# Nanobody swaps against a YtkA-like domain-containing protein

The target, a YtkA-like domain-containing protein from Gemmatimonadota: MNLRGTAFAIVAAILVGACTESNKGTDVRHWTDDLAVRISVDPMPPRAQEQIVYKVIVTDKKSNQPIDTGEGRIFATSHDGASASDGLAKGKEVGTYYARLSFITSGDWAIALQFRRDTSNRRTALQRMDWIQSVAAPTPGN

The starting nanobody (numbered sequentially along the chain): QVQLVESGGGLVQAEGSLRLSCLVSGDAASIYDMGWYRQAPGKQREFVARILYTGSTYYADSVRGRFTISKDNSKKTLYLQMGSLQPEDTAVYYCRLLSLYDYWGQGTQVTVSS

Structure prediction before any mutation:
Amino acid sequence: MNLRGTAFAIVAAILVGACTESNKGTDVRHWTDDLAVRISVDPMPPRAQEQIVYKVIVTDKKSNQPIDTGEGRIFATSHDGASASDGLAKGKEVGTYYARLSFITSGDWAIALQFRRDTSNRRTALQRMDWIQSVAAPTPGN
Amino acid sequence: QVQLVESGGGLVQAEGSLRLSCLVSGDAASIYDMGWYRQAPGKQREFVARILYTGSTYYADSVRGRFTISKDNSKKTLYLQMGSLQPEDTAVYYCRLLSLYDYWGQGTQVTVSS
């Protein structure tokens, strides 16, 4: 008789696992004193043990003109100390840069972009932007 | 230009302790992530510990709980406090700045005798 009321907890748990998603790090915007930077990732969601591509678009914050004279690098660090990095390569579109990373593990990775807007002038400041990238589990069967 | 100078290595008995220092000369130490790596004879250089410029820390499994990375931005110095040292920790320890230009120190020898 006392056990009839205890069955109710089961129903609520069924909703949970399928609804969890993370979009952290898939489309990120940063502003510095002089830069407007947009970073996106492909594929979405990014998965561990697959190559992913960061697209980095850099414009002057005041003029909104693209900046194609820069150089940069993306760094990624997992909670267990795994790391990946790649230098930015200029894309065909002015002010667009690409980096390719592969994350060995899923989870949240600390991402940093270091960028200098003018390679011809080393006195131009090296700037840093940080975000978190959520990385999905590897595709099954690969 | 940035230069890194490690110090604090030496000979120590097992279960002993050492504190390594890495002095960073030049600009911008406060904006870099920094780390310690080590290379034992005949092995590849391996990750030991990292500190992000935000202060978050990361450790290799082999040293977690025994080693502590820290930094003092006002002194431009990175530290590695090593405790409960074992013979397997014997290596040359390197300081690194994670930068567009990838800076490394020359290394400091740590030898742990049994």

All structures and binding outcomes here are computed rather than measured, so read each as a prediction.

## Step 1: A28T/I31V

Q: Would the A28T/I31V variant outcompete the starting design for the target?

A: Yes, it is predicted to, and it becomes the current lead. In CDR1, Val31 keeps the backbone hydrogen bond that Ile31 makes to target Arg128 and adds packing against target Leu126 and Arg128. Position 28 has no steady contact before or after, while binder Tyr32, Phe47 and Arg50 lose some packing. The smaller valine may fit more snugly, but neither swap is tested alone.

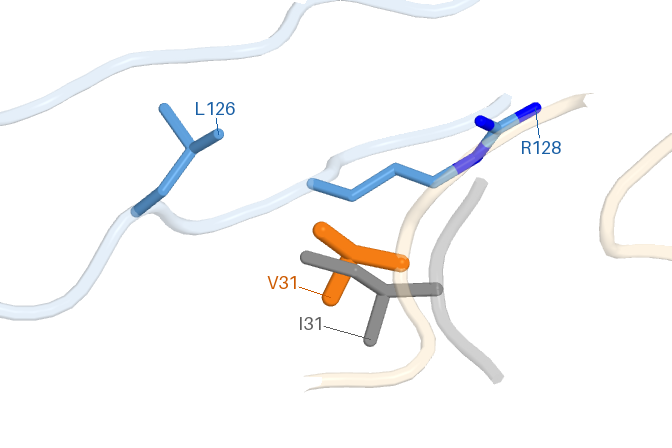
Close-up of I31V with target Leu126 and Arg128, showing the old side chain in gray, the new in orange and target residues in blue. Here and below, any dashes link polar atoms that lie close in one sampled model; only those that persist from model to model count as bonds in the text.

## Step 2: Y32Q/S99K

Q: Does Y32Q/S99K favor binding or disfavor it?

A: It strongly disfavors predicted binding, and no reliable pose emerges. In the current lead, Tyr32 rests against target Leu126, and Ser99 in CDR3 grazes target Arg73, Phe75, Gln114 and Leu126. Either losing the ring or putting a long, positive lysine near Arg73 could be responsible.

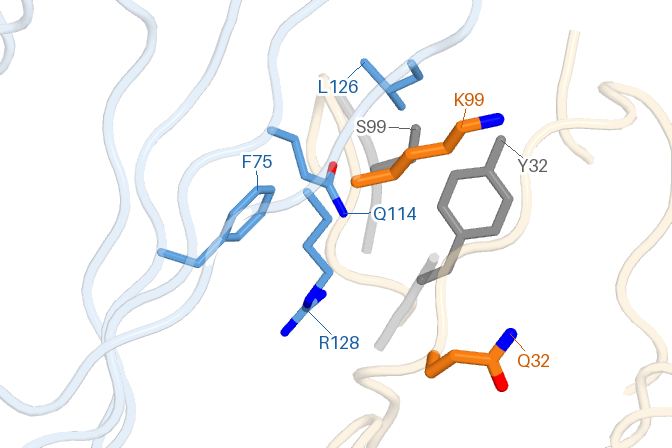
Y32Q/S99K with target Phe75, Gln114, Leu126 and Arg128.

## Step 3: A29S

Q: Is the nanobody a worse binder after A29S than the current lead?

A: No, it is predicted to bind about the same, and the swap is not kept. Ala29 in CDR1 has no steady contact, and serine only brushes target Leu126. Binder Phe47 and Tyr58 gain packing, while Tyr101 loses packing on target Glu71 and a hydrogen bond to target Arg116. These changes may cancel out.

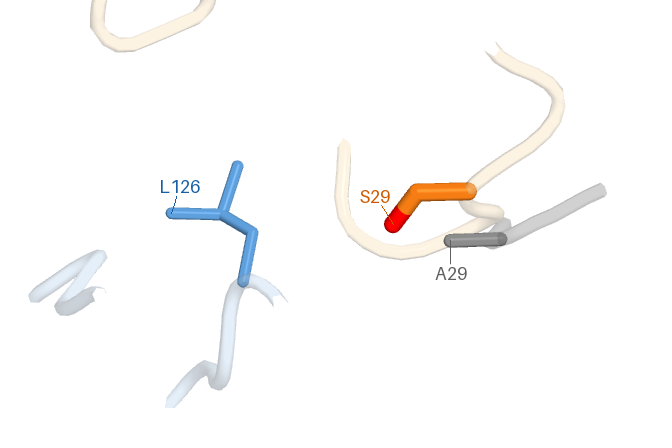
A29S with target Leu126.

## Step 4: Y58S/Y101R

Q: Is the Y58S/Y101R variant a poorer binder than the current lead?

A: Yes, far poorer as modeled, with no dependable pose. Tyr58 in CDR2 lies against target Thr77, His79 and Gly81. Tyr101 in CDR3 hydrogen-bonds to target Glu71 and Arg116 and packs against Glu71 and Arg122. Serine probably cannot cover the first patch, and arginine may be repelled by the arginines in the second.

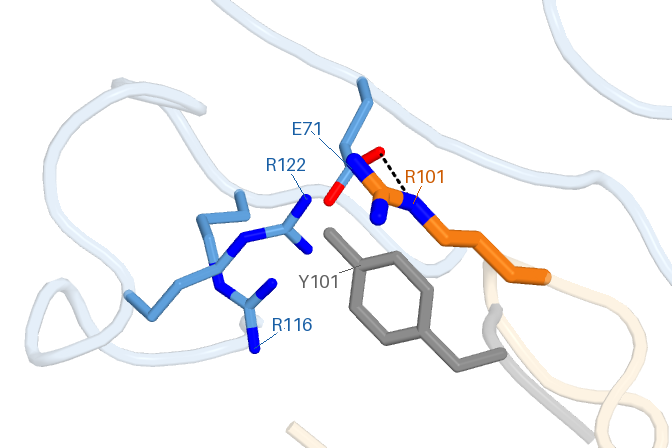
Y101R with target Glu71, Arg116 and Arg122.

## Step 5: L52E

Q: Would the L52E variant bind more weakly than the current lead, or more strongly?

A: Much more weakly, by prediction, and its placement becomes uncertain. Leu52 in CDR2 lightly touches target Thr77 and Ala110. Neither offers a positive charge, so a glutamate here may give up water for little return.

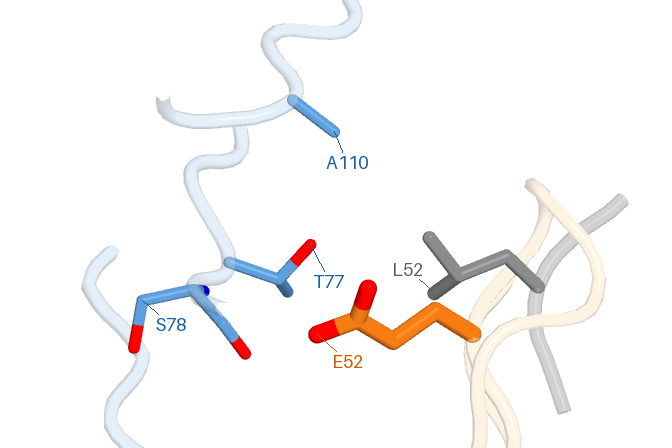
L52E with target Thr77, Ser78 and Ala110.

## Step 6: L100R

Q: How does L100R change binding?

A: It severely erodes predicted binding, leaving no trustworthy pose. Leu100 in CDR3 sits against target Glu71 and Gly72 and makes a backbone hydrogen bond to target Gln114. Despite the nearby glutamate, arginine may be too long and polar for this spot.

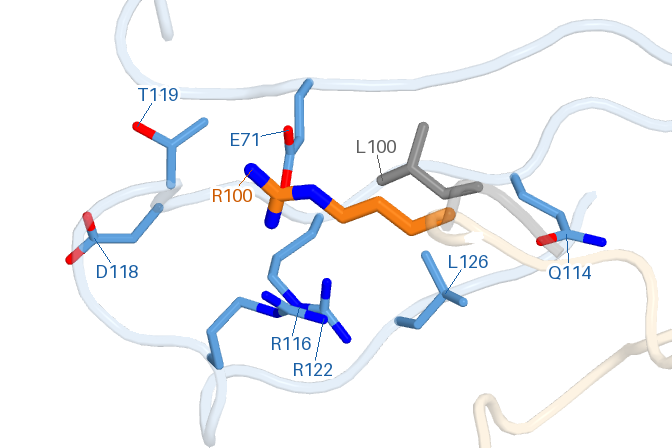
L100R laid onto the earlier design's pose, with target Glu71, Gln114, Arg116, Asp118, Thr119, Arg122 and Leu126.

## Step 7: D33N/Y58H

Q: Would the D33N/Y58H variant outcompete the current lead?

A: No, it is expected to lose by a wide margin, and it finds no convincing pose. Asparagine removes the charge behind the salt bridge from binder Asp33 to target Arg128. Histidine offers a smaller, more polar ring than Tyr58 to target Thr77, His79 and Gly81. The two effects cannot be separated here.

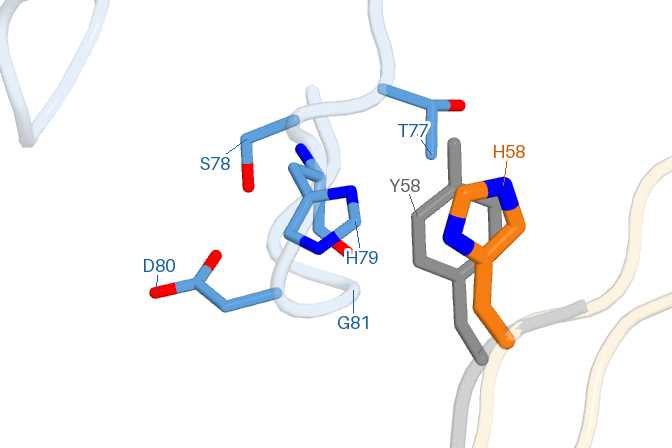
Y58H with target Thr77, Ser78, His79, Asp80 and Gly81.

## Step 8: Y58T

Q: Does Y58T favor binding or disfavor it?

A: It heavily disfavors computed binding, and no reliable pose remains. This swap isolates binder position 58. A short, branched threonine probably cannot span target Thr77, His79 and Gly81 as the tyrosine ring does.

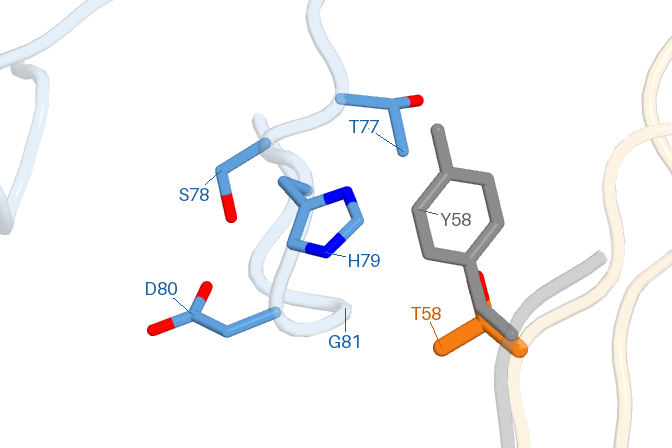
Y58T with target Thr77, Ser78, His79, Asp80 and Gly81.

## Step 9: S99D

Q: Is the nanobody a worse binder after S99D than the current lead?

A: Yes, it is predicted to bind far worse, without a settled pose. Binder Ser99 only skims target Arg73, Phe75, Gln114 and Leu126, yet it matters. Aspartate could in principle pair with Arg73, so the result suggests a tight, partly nonpolar space that tolerates charge poorly.

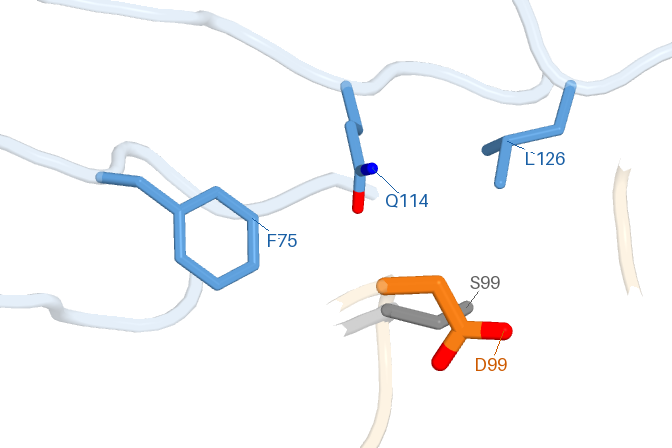
S99D with target Phe75, Gln114 and Leu126.

## Step 10: Y58Q/S99R

Q: Is the Y58Q/S99R variant a poorer binder than the current lead?

A: Yes, much poorer in the prediction, which cannot place it with confidence. The binder loses the ring that covers target Thr77, His79 and Gly81 and gains a bulky positive group near target Arg73 and Phe75. Earlier results at both positions suggest that either swap could hurt.

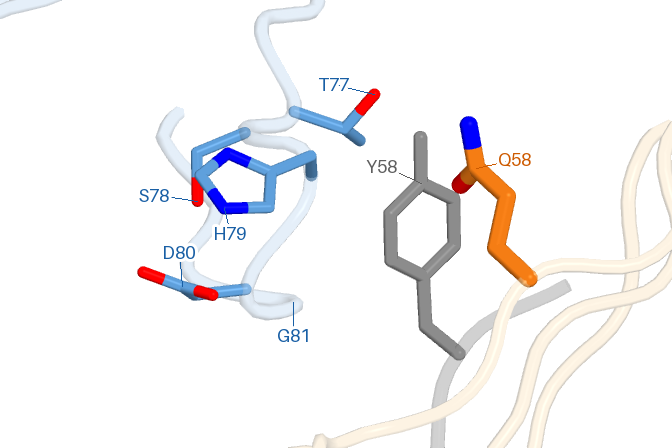
Y58Q with target Thr77, Ser78, His79, Asp80 and Gly81.

## Step 11: D33Y

Q: Would the D33Y variant bind more weakly than the current lead, or more strongly?

A: More strongly, as modeled, and it becomes the current lead. The salt bridge to target Arg128 disappears and Tyr33 merely grazes target Ser83, so its own contacts do not explain the gain.

The benefit may come from CDR1 resettling. Binder Ser30 gains a backbone hydrogen bond to target Gln114 and packs against target Leu126. Binder Tyr32 moves from Leu126 to target Phe75, while Val31 gives up its packing on Leu126 and Arg128.

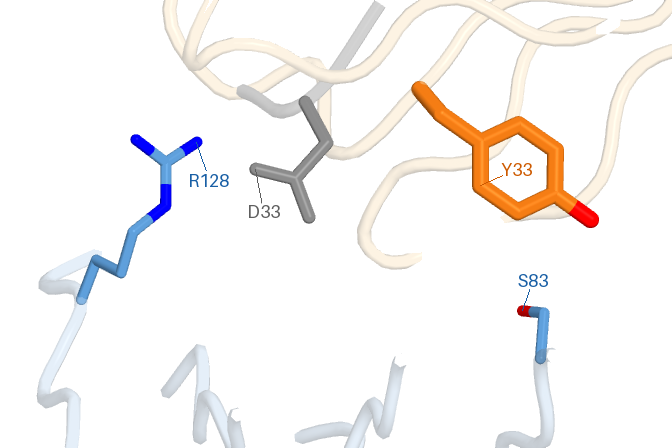
D33Y with target Ser83 and Arg128.

## Step 12: A29S/S30G

Q: Briefly, how does A29S/S30G change binding?

A: It boosts predicted binding, and both swaps join the current lead. Binder position 29 shifts its light touch from target Arg128 to Leu126. Gly30 keeps the backbone hydrogen bond to target Gln114 but loses serine's packing on Leu126, so these contacts show no obvious gain. Glycine may let the loop bend more easily. A29S alone is neutral in step 3, though on a different lead, so the credit remains uncertain.

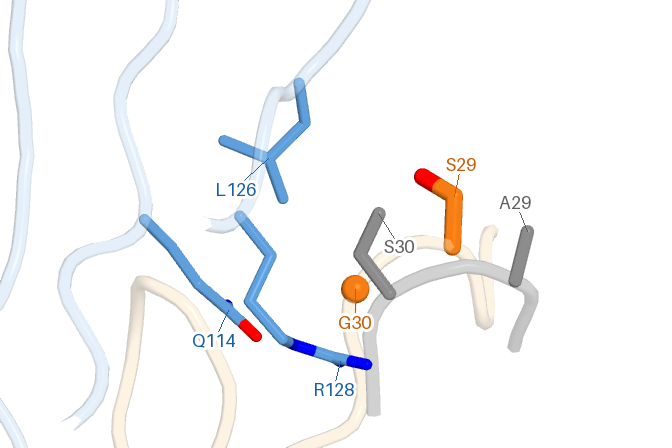
A29S/S30G with target Gln114, Leu126 and Arg128.

## Step 13: G30Y/Y53D

Q: Would the G30Y/Y53D variant outcompete the current lead?

A: No, it is predicted to lose badly. Tyr30 keeps the backbone bond to target Gln114 and adds packing on Leu126. In CDR2, Tyr53 packs against target Arg128 and hydrogen-bonds to target Asp130, whereas Asp53 forms a salt bridge with Arg128. Binder Tyr32 gains contact with Arg128, but Val31 loses its backbone bond there. The new contacts apparently do not repay the losses.

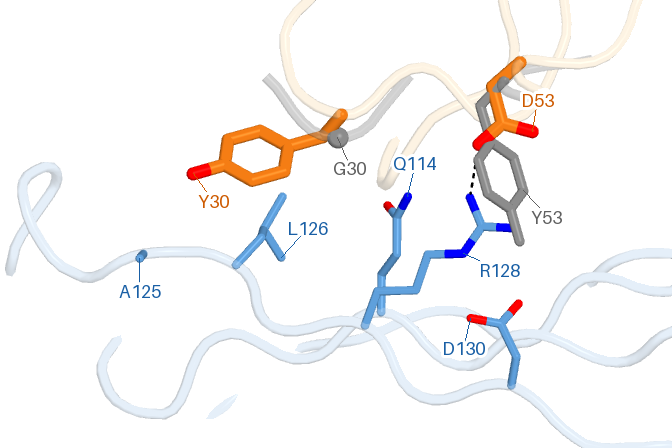
G30Y/Y53D with target Gln114, Ala125, Leu126, Arg128 and Asp130.

## Step 14: R50Y/L100H

Q: Does R50Y/L100H favor binding or disfavor it?

A: It greatly disfavors modeled binding, and the pose shifts. Binder Arg50 hydrogen-bonds to the backbone of target Gly81, whereas Tyr50 leans on target Ala110. Leu100 now covers target Glu71, Gly72, Arg73 and Leu126, with a backbone bond to Arg73, but His100 keeps only the Arg73 packing.

Binder Tyr33, Phe47 and Leu52 find new packing, yet Leu52 leaves target Thr77, and the hydrogen bonds from Tyr32 to Thr77 and from Tyr53 to target Asp130 break. Either swap may remove an anchor.

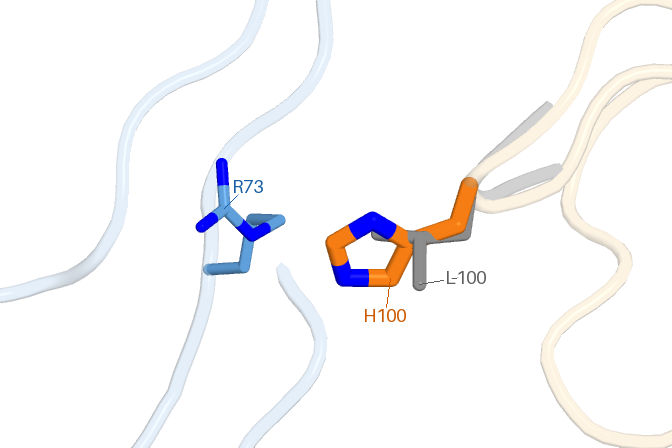
L100H with target Arg73, the old binder laid onto the new pose.

## Step 15: Y33V/Y53W

Q: Is the nanobody a worse binder after Y33V/Y53W than the current lead?

A: Yes, it is expected to bind far worse. Val33 loses the light contact with target Ser83. Trp53 still lies against target Arg128 but lacks tyrosine's hydroxyl and the bond to target Asp130. Binder Leu98 gains packing on target Arg73, while Val31 loses its backbone bond and Tyr32 and Tyr58 lose some packing. Either swap could be unsettling its neighbors.

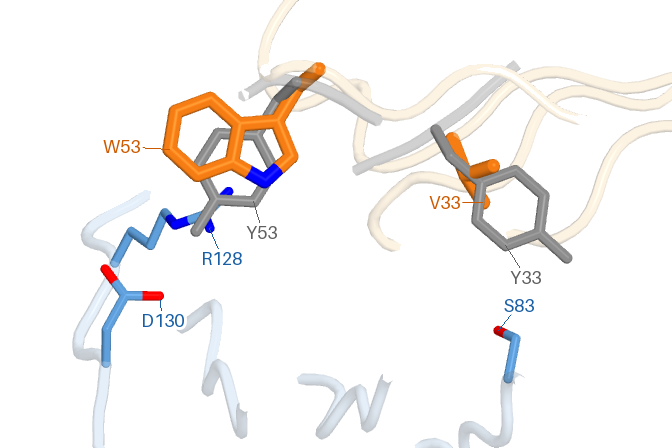
Y33V/Y53W with target Ser83, Arg128 and Asp130.

## Step 16: V31W/Y32V

Q: Is the V31W/Y32V variant a poorer binder than the current lead?

A: Yes, far poorer by prediction, with no credible pose. Binder Val31 makes a backbone bond to target Arg128, and Tyr32 packs against target Phe75 and Ala112 while hydrogen-bonding to Thr77. Tryptophan may crowd the first site, and valine lacks both the reach and the hydroxyl for the second.

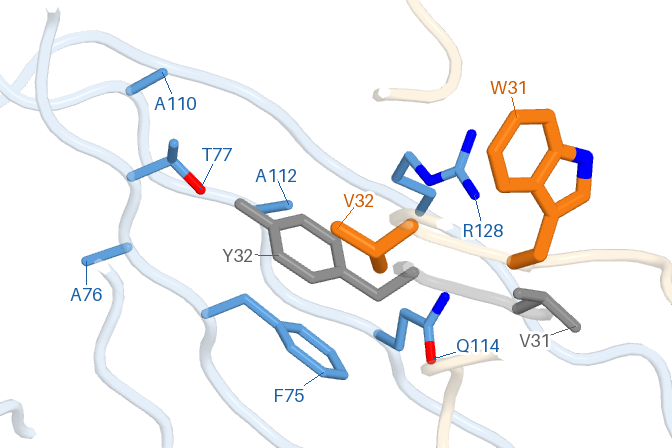
V31W/Y32V with target Phe75, Ala76, Thr77, Ala110, Ala112, Gln114 and Arg128.

## Step 17: Y58I/Y101H

Q: Would the Y58I/Y101H variant bind more weakly than the current lead, or more strongly?

A: Much more weakly, as computed. Binder Tyr58 now spans target Thr77, Asp80 and Gly81, but isoleucine reaches only Gly81. His101 loses tyrosine's hydrogen bond to target Glu71 and just brushes target Arg73. Both replacements seem too short.

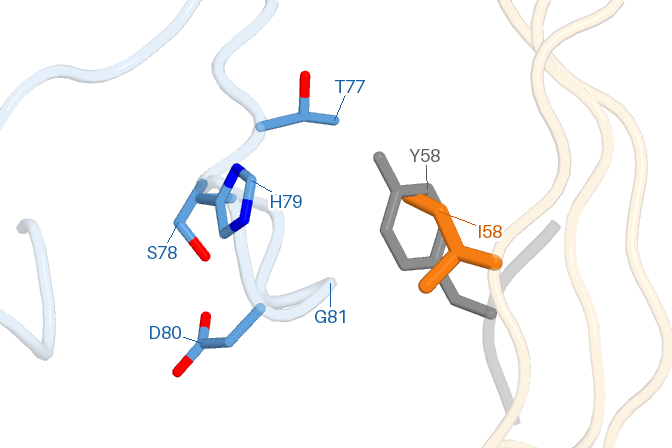
Y58I with target Thr77, Ser78, His79, Asp80 and Gly81.

## Step 18: L52A

Q: In short, how does L52A change binding?

A: It erodes predicted binding, so the current lead stays. Binder Leu52 rests on target Thr77, whereas alanine makes no steady contact. New packing between binder Tyr101 and target Arg122 apparently does not make up for the gap.

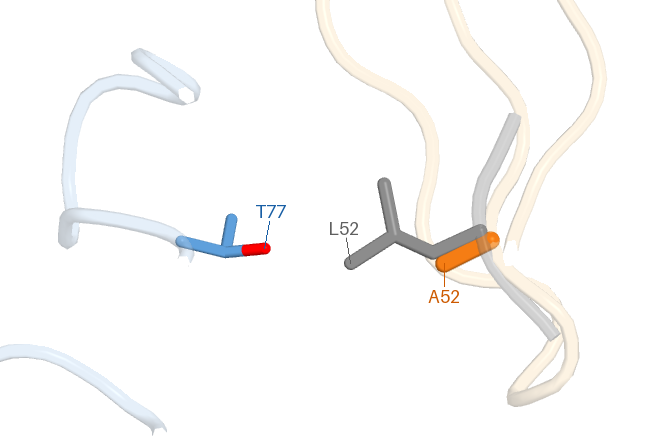
L52A with target Thr77.

## The final design: A28T/A29S/S30G/I31V/D33Y

The best design carries the swaps from steps 1, 11 and 12. It is predicted to bind far better than the start, with a confidently modeled interface.

Its sequence: QVQLVESGGGLVQAEGSLRLSCLVSGDTSGVYYMGWYRQAPGKQREFVARILYTGSTYYADSVRGRFTISKDNSKKTLYLQMGSLQPEDTAVYYCRLLSLYDYWGQGTQVTVSS

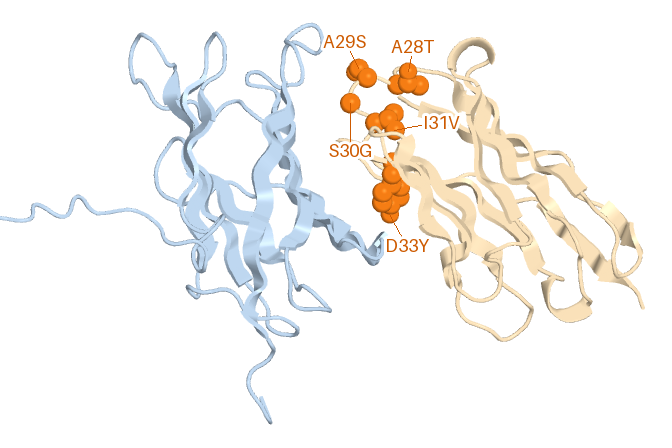
The final complex, with the target in pale blue, the binder in pale orange and side chains that differ from the start as orange spheres.

## What this target wants from a binder

The predictions favor tyrosines across the interface. Binder Tyr32 combines packing on target Phe75 and Ala112 with a hydrogen bond to Thr77. Tyr53 engages target Arg128 and Asp130, Tyr58 covers target Thr77, Asp80 and Gly81, and Tyr101 bonds to target Glu71. Of these positions, only 58 is tested alone.

They also favor leucines at binder positions 52 and 100, against target Thr77 and the Glu71 to Arg73 stretch respectively. Binder Leu98, never swapped, packs against target Phe75, and Arg50 holds the backbone of target Gly81. In CDR1, the favored design has compact Gly30 and Val31 making backbone bonds to target Gln114 and Arg128, and tyrosine rather than a salt-bridging aspartate at 33.

The predictions argue against adding charge at binder positions 52, 99 or 100, shrinking 52 or 58, and replacing the small, neutral Ser99 merely because its contacts look slight.